Changes to a minibinder against a disaggregatase related repeat

The target is the disaggregatase related repeat from Longilinea arvoryzae.

Target sequence: MIDIRPDFNGEMRGLLRFDLSAIPAGATILSAHLYLTPTDANNGQVNMIYRLTSNWYEETATWNEPWGVPGGDYDPASLYGDFDAGSTGCVTRVDVTNLITGWVDGTYANYGLLITAAGPRSFARYISKDDPAHPDLAPRLDVVYIP

Starting binder sequence: MNYIIFKFKGYPPLVYDLDGDEEEALKKAKKRMKELGLSSEDLEFVRITVEKAPFISIKDGKIVKIR

Co-folded model of the target and the binder:
Amino acid sequence: MIDIRPDFNGEMRGLLRFDLSAIPAGATILSAHLYLTPTDANNGQVNMIYRLTSNWYEETATWNEPWGVPGGDYDPASLYGDFDAGSTGCVTRVDVTNLITGWVDGTYANYGLLITAAGPRSFARYISKDDPAHPDLAPRLDVVYIP
Amino acid sequence: MNYIIFKFKGYPPLVYDLDGDEEEALKKAKKRMKELGLSSEDLEFVRITVEKAPFISIKDGKIVKIR
Repeated sequence: MIDIRPDFNGEMRGLLRFDLSAIPAGATILSAHLYLTPTDANNGQVNMIYRLTSNWYEETATWNEPWGVPGGDYDPASLYGDFDAGSTGCVTRVDVTNLITGWVDGTYANYGLLITAAGPRSFARYISKDDPAHPDLAPRLDVVYIP
Repeated sequence: MNYIIFKFKGYPPLVYDLDGDEEEALKKAKKRMKELGLSSEDLEFVRITVEKAPFISIKDGKIVKIR
């Protein structure tokens, strides 16, 4: 389970990265959508998506490592999505076309995305690929393109 | 499950599994295109689905590995 929480009794943020190597260089991205499934979320809570600017590894990343700025190195001007965390058990669909385009066209290195809570006292919890009960509800990215 | 969909104008989508070998899936798609008389100019779009992404939480005030 992956928690996203504002800075109230310890902030929590999400790190997520998809392998886009199957998309040919020079492809025109028509659309890209991220699918997340919340297991616990306050109604009307908003999460934000930013582009990470430093590499990280699933096994070693923490709030402090490997970042130059604790909490994740990201471009704060790079808001690629703000979305309602939705209802528990309902799949949430986020348009991330501009984010995926910038990775595929080589403008930015693909270090994945940062998910943050937008409001105070907000909380969202999402299913991950490591959830043994719901492997089919892990994060999914659909990309539509012309080669 | 990772998969790739090729949508040609006026034809049902061709769907291939990417779990194993991406190059092999693309070869199968090209072979099937030729059998059906389709060319790259008939292609409207390609869609891929990507799963199994690393997704972790980081928390202020702790050094943790979270699944």

All structures and effects described here come from computation, and none has been measured in an experiment.

Step 1. The change S57D replaces a serine in the binder's fourth strand that hydrogen-bonds to the backbone of target Asp3. It is predicted to be harmless but no help, so the starting design remains the parent, the design on which changes are made. Asp57 keeps the bond and touches target Ile2, while binder Arg47 gains a salt bridge to target Asp142. Repulsion between Asp57 and Asp3 may offset these gains.

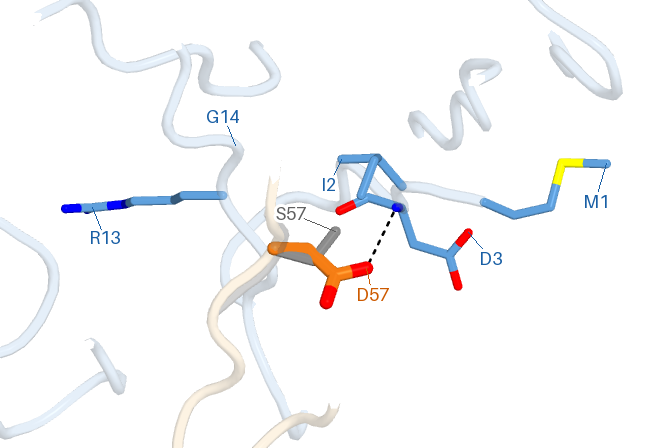
S57D near target Ile2, Asp3 and Arg13, with the old side chain gray, the new one orange and target residues blue. Only one of the repeated predictions is pictured each time, with dashes for its possible hydrogen bonds; the discussion ignores those that don't recur across predictions.

Step 2. A53R and I58M both alter the fourth strand. Binder Ala53 rests on target Phe18, while Ile58 pairs its backbone with target Arg13 and nestles among that residue, Leu15, Thr62, Trp63 and Gly71. Predicted binding is much weaker, and the pair is dropped. The binder can no longer be placed reliably, so its new contacts are unknown. Arginine may be too bulky beside Phe18, or methionine may fit poorly where a branched side chain sat.

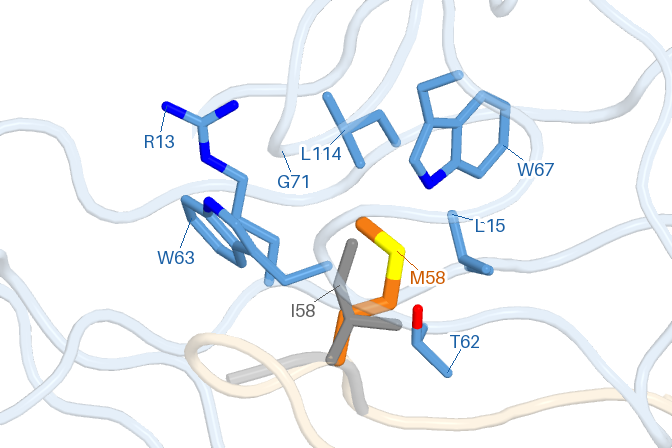
I58M among target Arg13, Leu15, Thr62, Trp63 and Gly71.

Step 3. In the loop between the binder's third and fourth strands, K52P replaces a lysine that only grazes target Lys129 and Pro139. The modelled interaction gets stronger, and this design becomes the parent. Pro52 lies against target Leu16, Phe18 and Pro139. Binder Ala53 trades its contact with Phe18 for a backbone hydrogen bond to target Arg17, and binder Phe55 leaves target Ile115 and Tyr126. Proline probably suits this nonpolar patch better than lysine, and may also stiffen the loop in a useful shape.

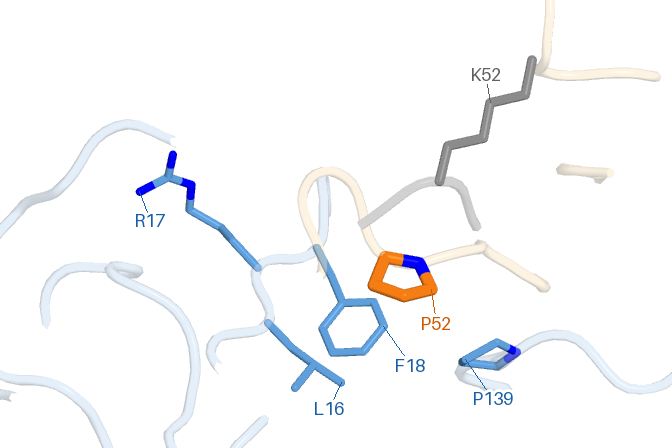
K52P beside target Leu16, Phe18 and Pro139, with the old binder laid onto the new pose.

Step 4. V50G, P52K, P54V and F55I are made together. In the parent, Val50 touches target Phe18 and Leu141, and Pro52 covers the patch just described. Binder Pro54 meets target Arg17, Trp56 and Glu58, and Phe55 meets target Ile2, Leu16 and Pro139. The combination is predicted to be very damaging and is discarded. The binder sits differently, with Val54 and Ile55 moved to target Val144, Tyr145 and Pro147, while Gly50 and Lys52 make little contact. Removing both prolines and trimming nonpolar side chains plausibly undermines the original fit.

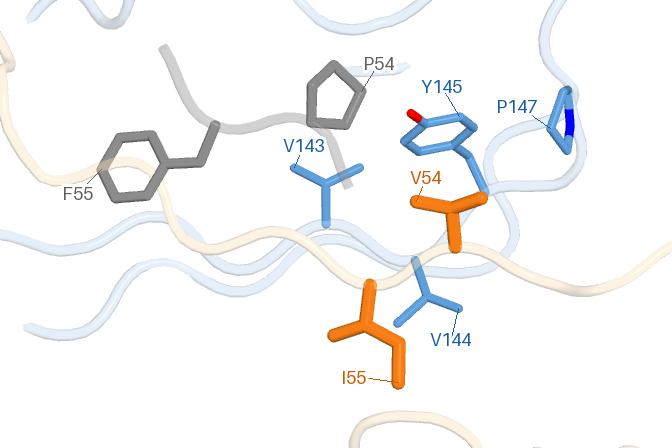
P54V and F55I near target Val144, Tyr145 and Pro147, with the old binder superimposed on the new pose.

Step 5. This step combines E22K and V46T. Glu22, in the binder's first helix, hydrogen-bonds to target Ser21 and Ala22. Val46, in the third strand, pairs with the backbone of target Tyr145 and touches both it and Pro147. Predicted binding is about the same, and the parent stays. Lys22 forms a salt bridge with target Asp19, perhaps making up for the lost hydrogen bonds. Thr46 loses Pro147 but still pairs with Tyr145, probably because threonine, branched like valine, suits a strand.

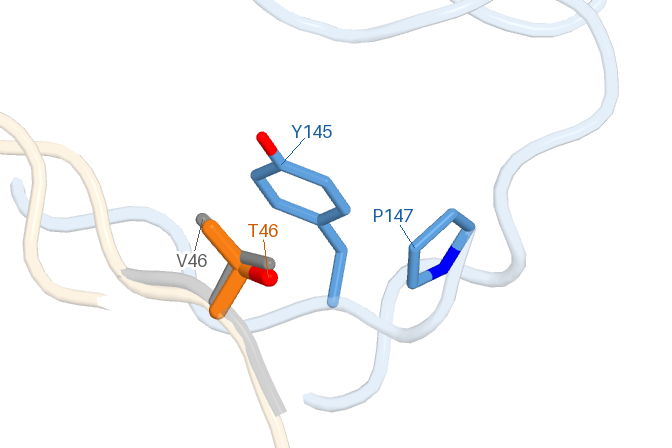
V46T beside target Tyr145 and Pro147.

Step 6. E22F replaces the same helix glutamate, and P54V replaces the proline lying against target Arg17, Trp56 and Glu58. The pair is predicted to be tolerated, without a gain, and is not kept. Phe22 touches target Ala22. Val54 retains the backbone bond to Arg17 and the packing against Trp56 and Glu58, which suggests that the proline ring is not essential here.

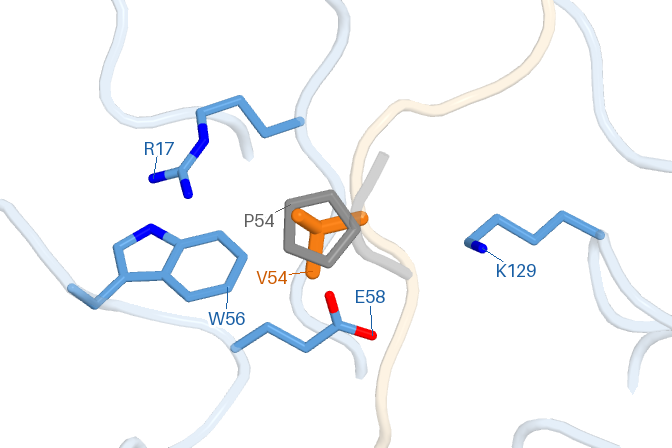
P54V with target Arg17, Trp56 and Glu58.

Step 7. E22R is paired with E51K. Binder Glu22 bonds to target Ser21 and Ala22, and Glu51, in the loop after the third strand, forms a salt bridge with target Arg140. These changes are predicted to impair binding and are dropped. Arg22 bridges to target Asp19, while Lys51 only brushes the target. Since Lys22 made the same bridge in step 5 without a net penalty, the charge reversal beside Arg140 is the likelier cause, though it is not tested alone.

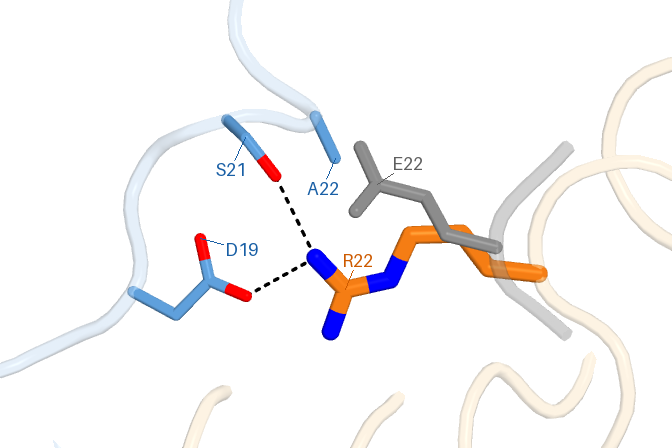
E22R near target Asp19, Ser21 and Ala22.

Step 8. D60P alters the loop after the fourth strand, where binder Asp60 makes a backbone hydrogen bond with target Glu11, touches target Trp63 and lies near the like charge of target Asp7. The modelled interaction gets weaker, so the parent stands. Pro60 still touches Trp63, but the bond to Glu11 is gone. Proline has no amide hydrogen to donate and restricts the backbone, which in this parent may outweigh any relief from charge repulsion.

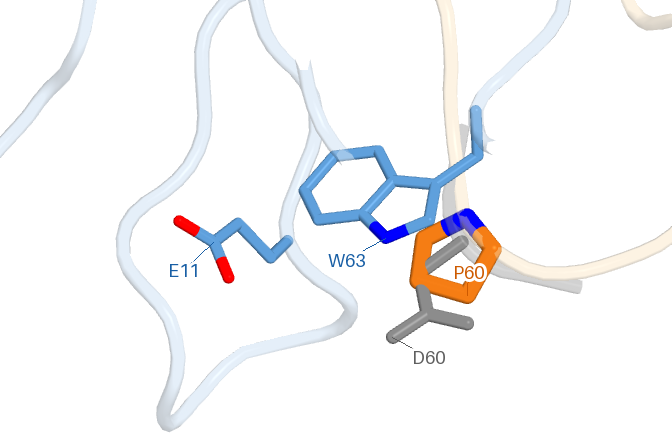
D60P beside target Glu11 and Trp63.

Step 9. In the same loop, K59Q replaces a lysine that rests on target Gly10 and Met12. The change is predicted to be neutral and is not adopted. Gln59 keeps both contacts and adds hydrogen bonds to the backbone of target Asn9 and Gly10. Such bonds may bring little because they replace bonds to water.

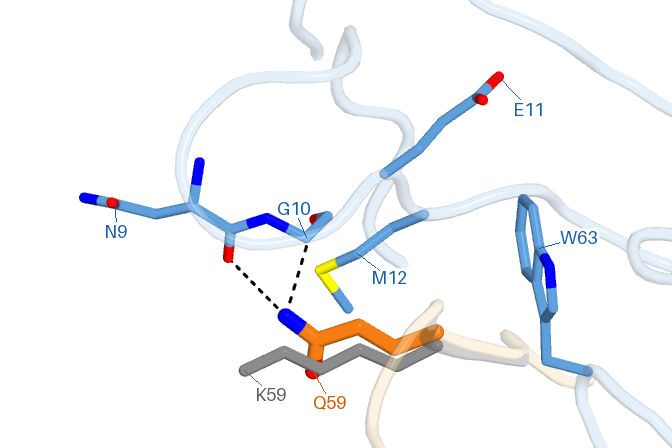
K59Q with target Asn9, Gly10 and Met12.

Step 10. V50D and D60R come together. Binder Val50 pairs with the backbone of target Leu141 and packs against it and Phe18, while Asp60 contacts target Glu11 and Trp63. The result is predicted to be harmful, and neither change is kept. The binder adopts another pose, in which Asp50 has no stable contact and Arg60 hardly reaches target Phe18. A charge on the nonpolar site of Val50 is a plausible cause, but the arginine may contribute.

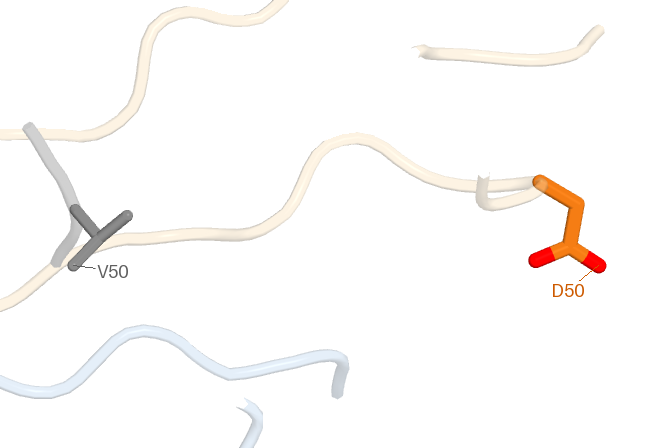
V50D, with the old binder laid onto the new pose and no target residue near enough to draw.

Step 11. V50G, now alone, removes the side chain that meets target Phe18 and Leu141. Predicted binding is weaker, and valine stays. Gly50 preserves only the backbone bond to Leu141. Nearby, binder Ile48 shifts its packing from target Val143 to Ala22 and Tyr145, and binder Thr49 loses target Arg140. Flexible glycine probably loosens the end of the strand, in addition to giving up side-chain contact.

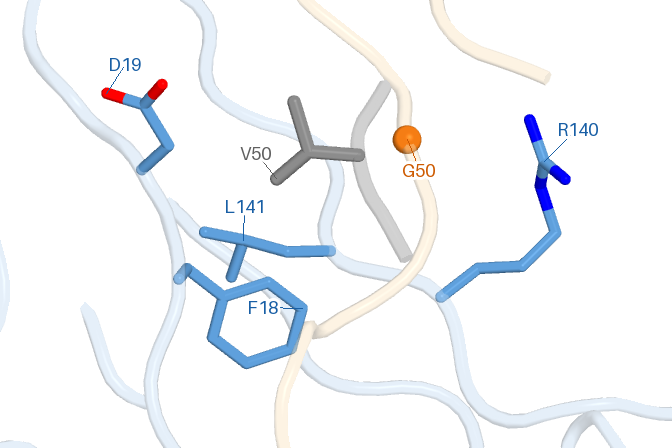
V50G near target Phe18, Arg140 and Leu141.

Step 12. S57D returns, this time in the parent carrying Pro52, where Ser57 still bonds to the backbone of target Asp3. The modelled interaction is essentially unchanged, and serine is retained. Asp57 again keeps that bond and touches target Ile2, while binder Pro54 loses its packing against target Arg17. Either small polar residue appears to serve.

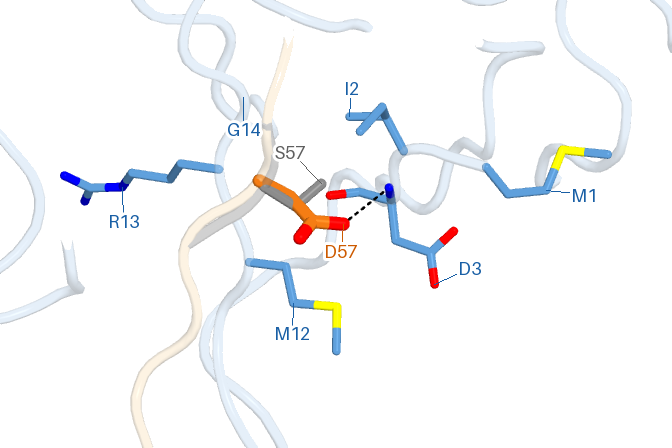
S57D beside target Ile2, Asp3 and Met12.

Step 13. I56E is combined with D60Y. Binder Ile56, in the fourth strand, pairs with the backbone of target Leu15 and lies against target Leu15, Trp56 and Glu58; Asp60 contacts target Glu11 and Trp63. The pair is predicted to impair binding severely and is rejected. Both backbone bonds survive, and Tyr60 packs against Glu11 and Trp63. Glu56, however, loses the isoleucine's packing and brings a negative charge close to target Glu58. That seems the likelier source of harm, although the changes are not separated.

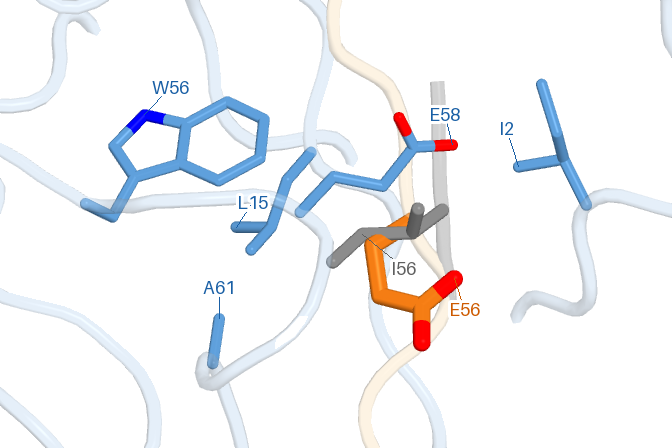
I56E among target Leu15, Trp56 and Glu58.

Step 14. I48Y enlarges a third-strand residue that touches target Ile23 and Val143 and pairs with the latter's backbone. It is predicted to be harmless, with no advantage over the parent, which stays. Tyr48 keeps the pairing, contacts target Leu20, Ala22 and Ile23, and hydrogen-bonds to the backbone of target Asp19. Packing against Val143 is lost, as is that of binder Glu22 against Ala22, so gains and losses may cancel.

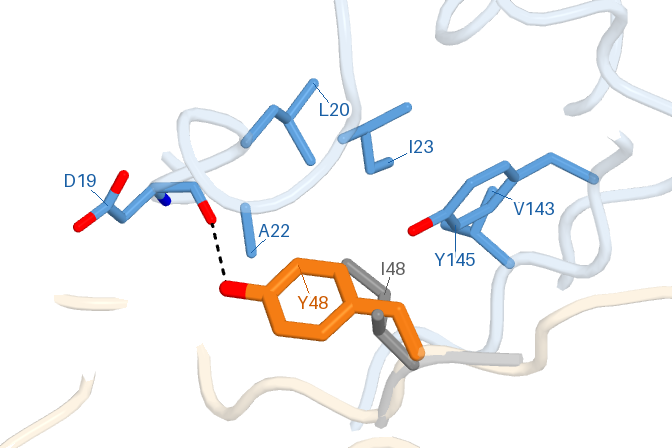
I48Y with target Asp19, Leu20, Ala22, Ile23 and Val143.

Step 15. P54Y and F55N change neighbours in the fourth strand. Pro54 lies on target Arg17, Trp56 and Glu58, and Phe55 on target Ile2, Leu16 and Pro139. Together they are predicted to be advantageous, giving a new parent. Tyr54 keeps the proline's contacts and also reaches target Tyr57. Asn55 still touches Ile2 and Leu16, and hydrogen-bonds to target Asp130, to the backbone of target Lys129 and, through its own backbone, to target Glu58. A broader ring and a better match to polar neighbours could both help, and neither change can be credited alone.

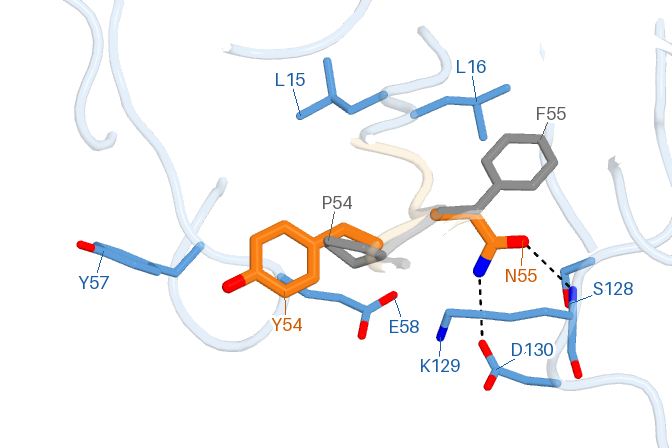
F55N and P54Y near target Leu16, Tyr57, Glu58, Lys129 and Asp130.

Step 16. E22L, A53I, K59Q and D60P are applied at once. In the parent, Glu22 bonds to target Ser21 and Ala22, Ala53 pairs with the backbone of target Arg17, Lys59 touches target Met12 near positively charged Arg5, and Asp60 contacts target Glu11 and Trp63. Predicted binding is stronger, and all four changes are carried forward. Ile53 adds packing against target Arg17 and Phe18, although binder Val50 loses its side-chain contacts. Leu22 rests on Ala22, Gln59 on Met12 and Pro60 on Trp63. The added packing and the removal of a charge near Arg5 may outweigh the lost bond to Glu11. Since D60P alone was unfavorable in step 8, its presence here does not show that it helps.

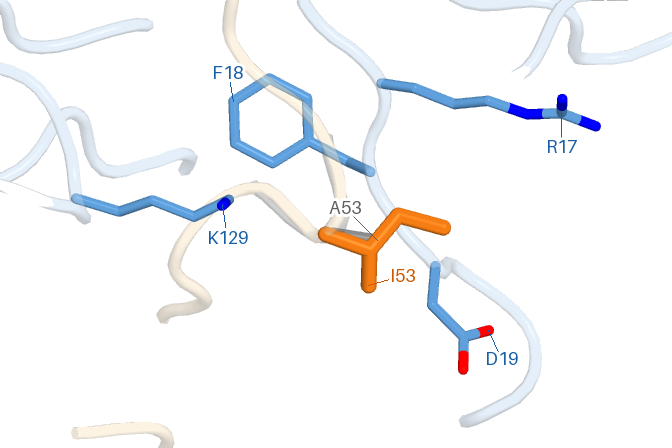
A53I beside target Arg17, Phe18 and Asp19.

Step 17. M1Y and Y54D replace the binder's first residue, whose backbone bonds to target Arg140, and the tyrosine spanning target Arg17, Trp56, Tyr57 and Glu58. The pair is predicted to be damaging, and the parent is retained. Tyr1 makes the same bond as methionine. Asp54 gains a salt bridge to Arg17, but loses Tyr57 and sits near the like charge of Glu58. Those costs probably exceed the value of the bridge, though an effect of M1Y cannot be excluded.

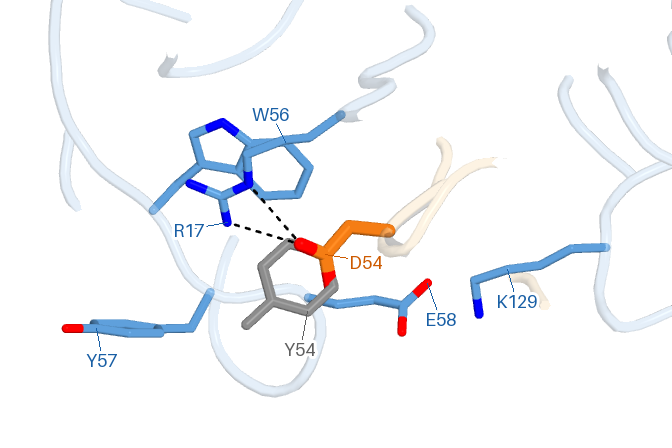
Y54D with target Arg17, Trp56, Tyr57 and Glu58.

The best design is that of step 16, whose predicted binding is much stronger than that of the starting design. It carries E22L, K52P, A53I, P54Y, F55N, K59Q and D60P.

Final binder sequence: MNYIIFKFKGYPPLVYDLDGDLEEALKKAKKRMKELGLSSEDLEFVRITVEPIYNISIQPGKIVKIR

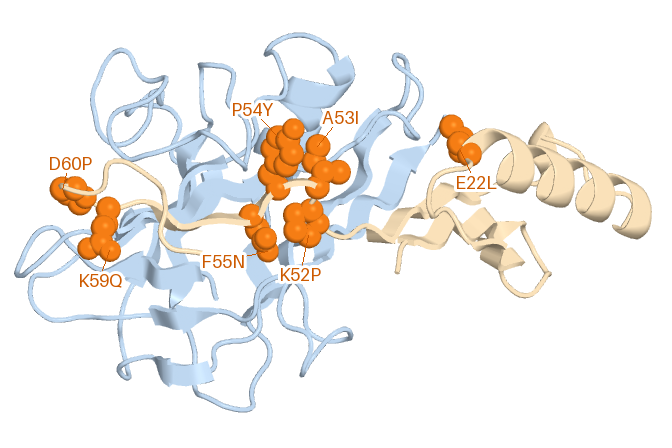
The final complex, with the target pale blue, the binder pale orange and side chains that differ from the start as orange spheres.

The predictions favor a binder that pairs its backbone with two stretches of the target. Binder positions 46, 48 and 50 bond to target Tyr145, Val143 and Leu141, while positions 53, 54, 56 and 58 run along target Arg17, Leu15 and Arg13. The favored side chains here are largely nonpolar: valine at 50, isoleucine at 53, 56 and 58, isoleucine or tyrosine at 48, and an uncharged residue at 54. The clearest single gain is proline at 52, against target Phe18 and Pro139. Tyrosine at 54 with asparagine at 55 is favored as a pair, and glutamate at 51 appears worth keeping opposite target Arg140. Binder positions 22, 46, 57 and 59 allow some variation.

The predictions disfavor glycine at binder position 50, and proline at 60 when it is introduced alone. On the less certain evidence of combined changes, they also argue against acidic residues at 50, 54 and 56, lysine at 51, and arginine at 53 together with methionine at 58. Overall, they favor preserving the paired strands and their nonpolar packing over simply adding a hydrogen bond or salt bridge.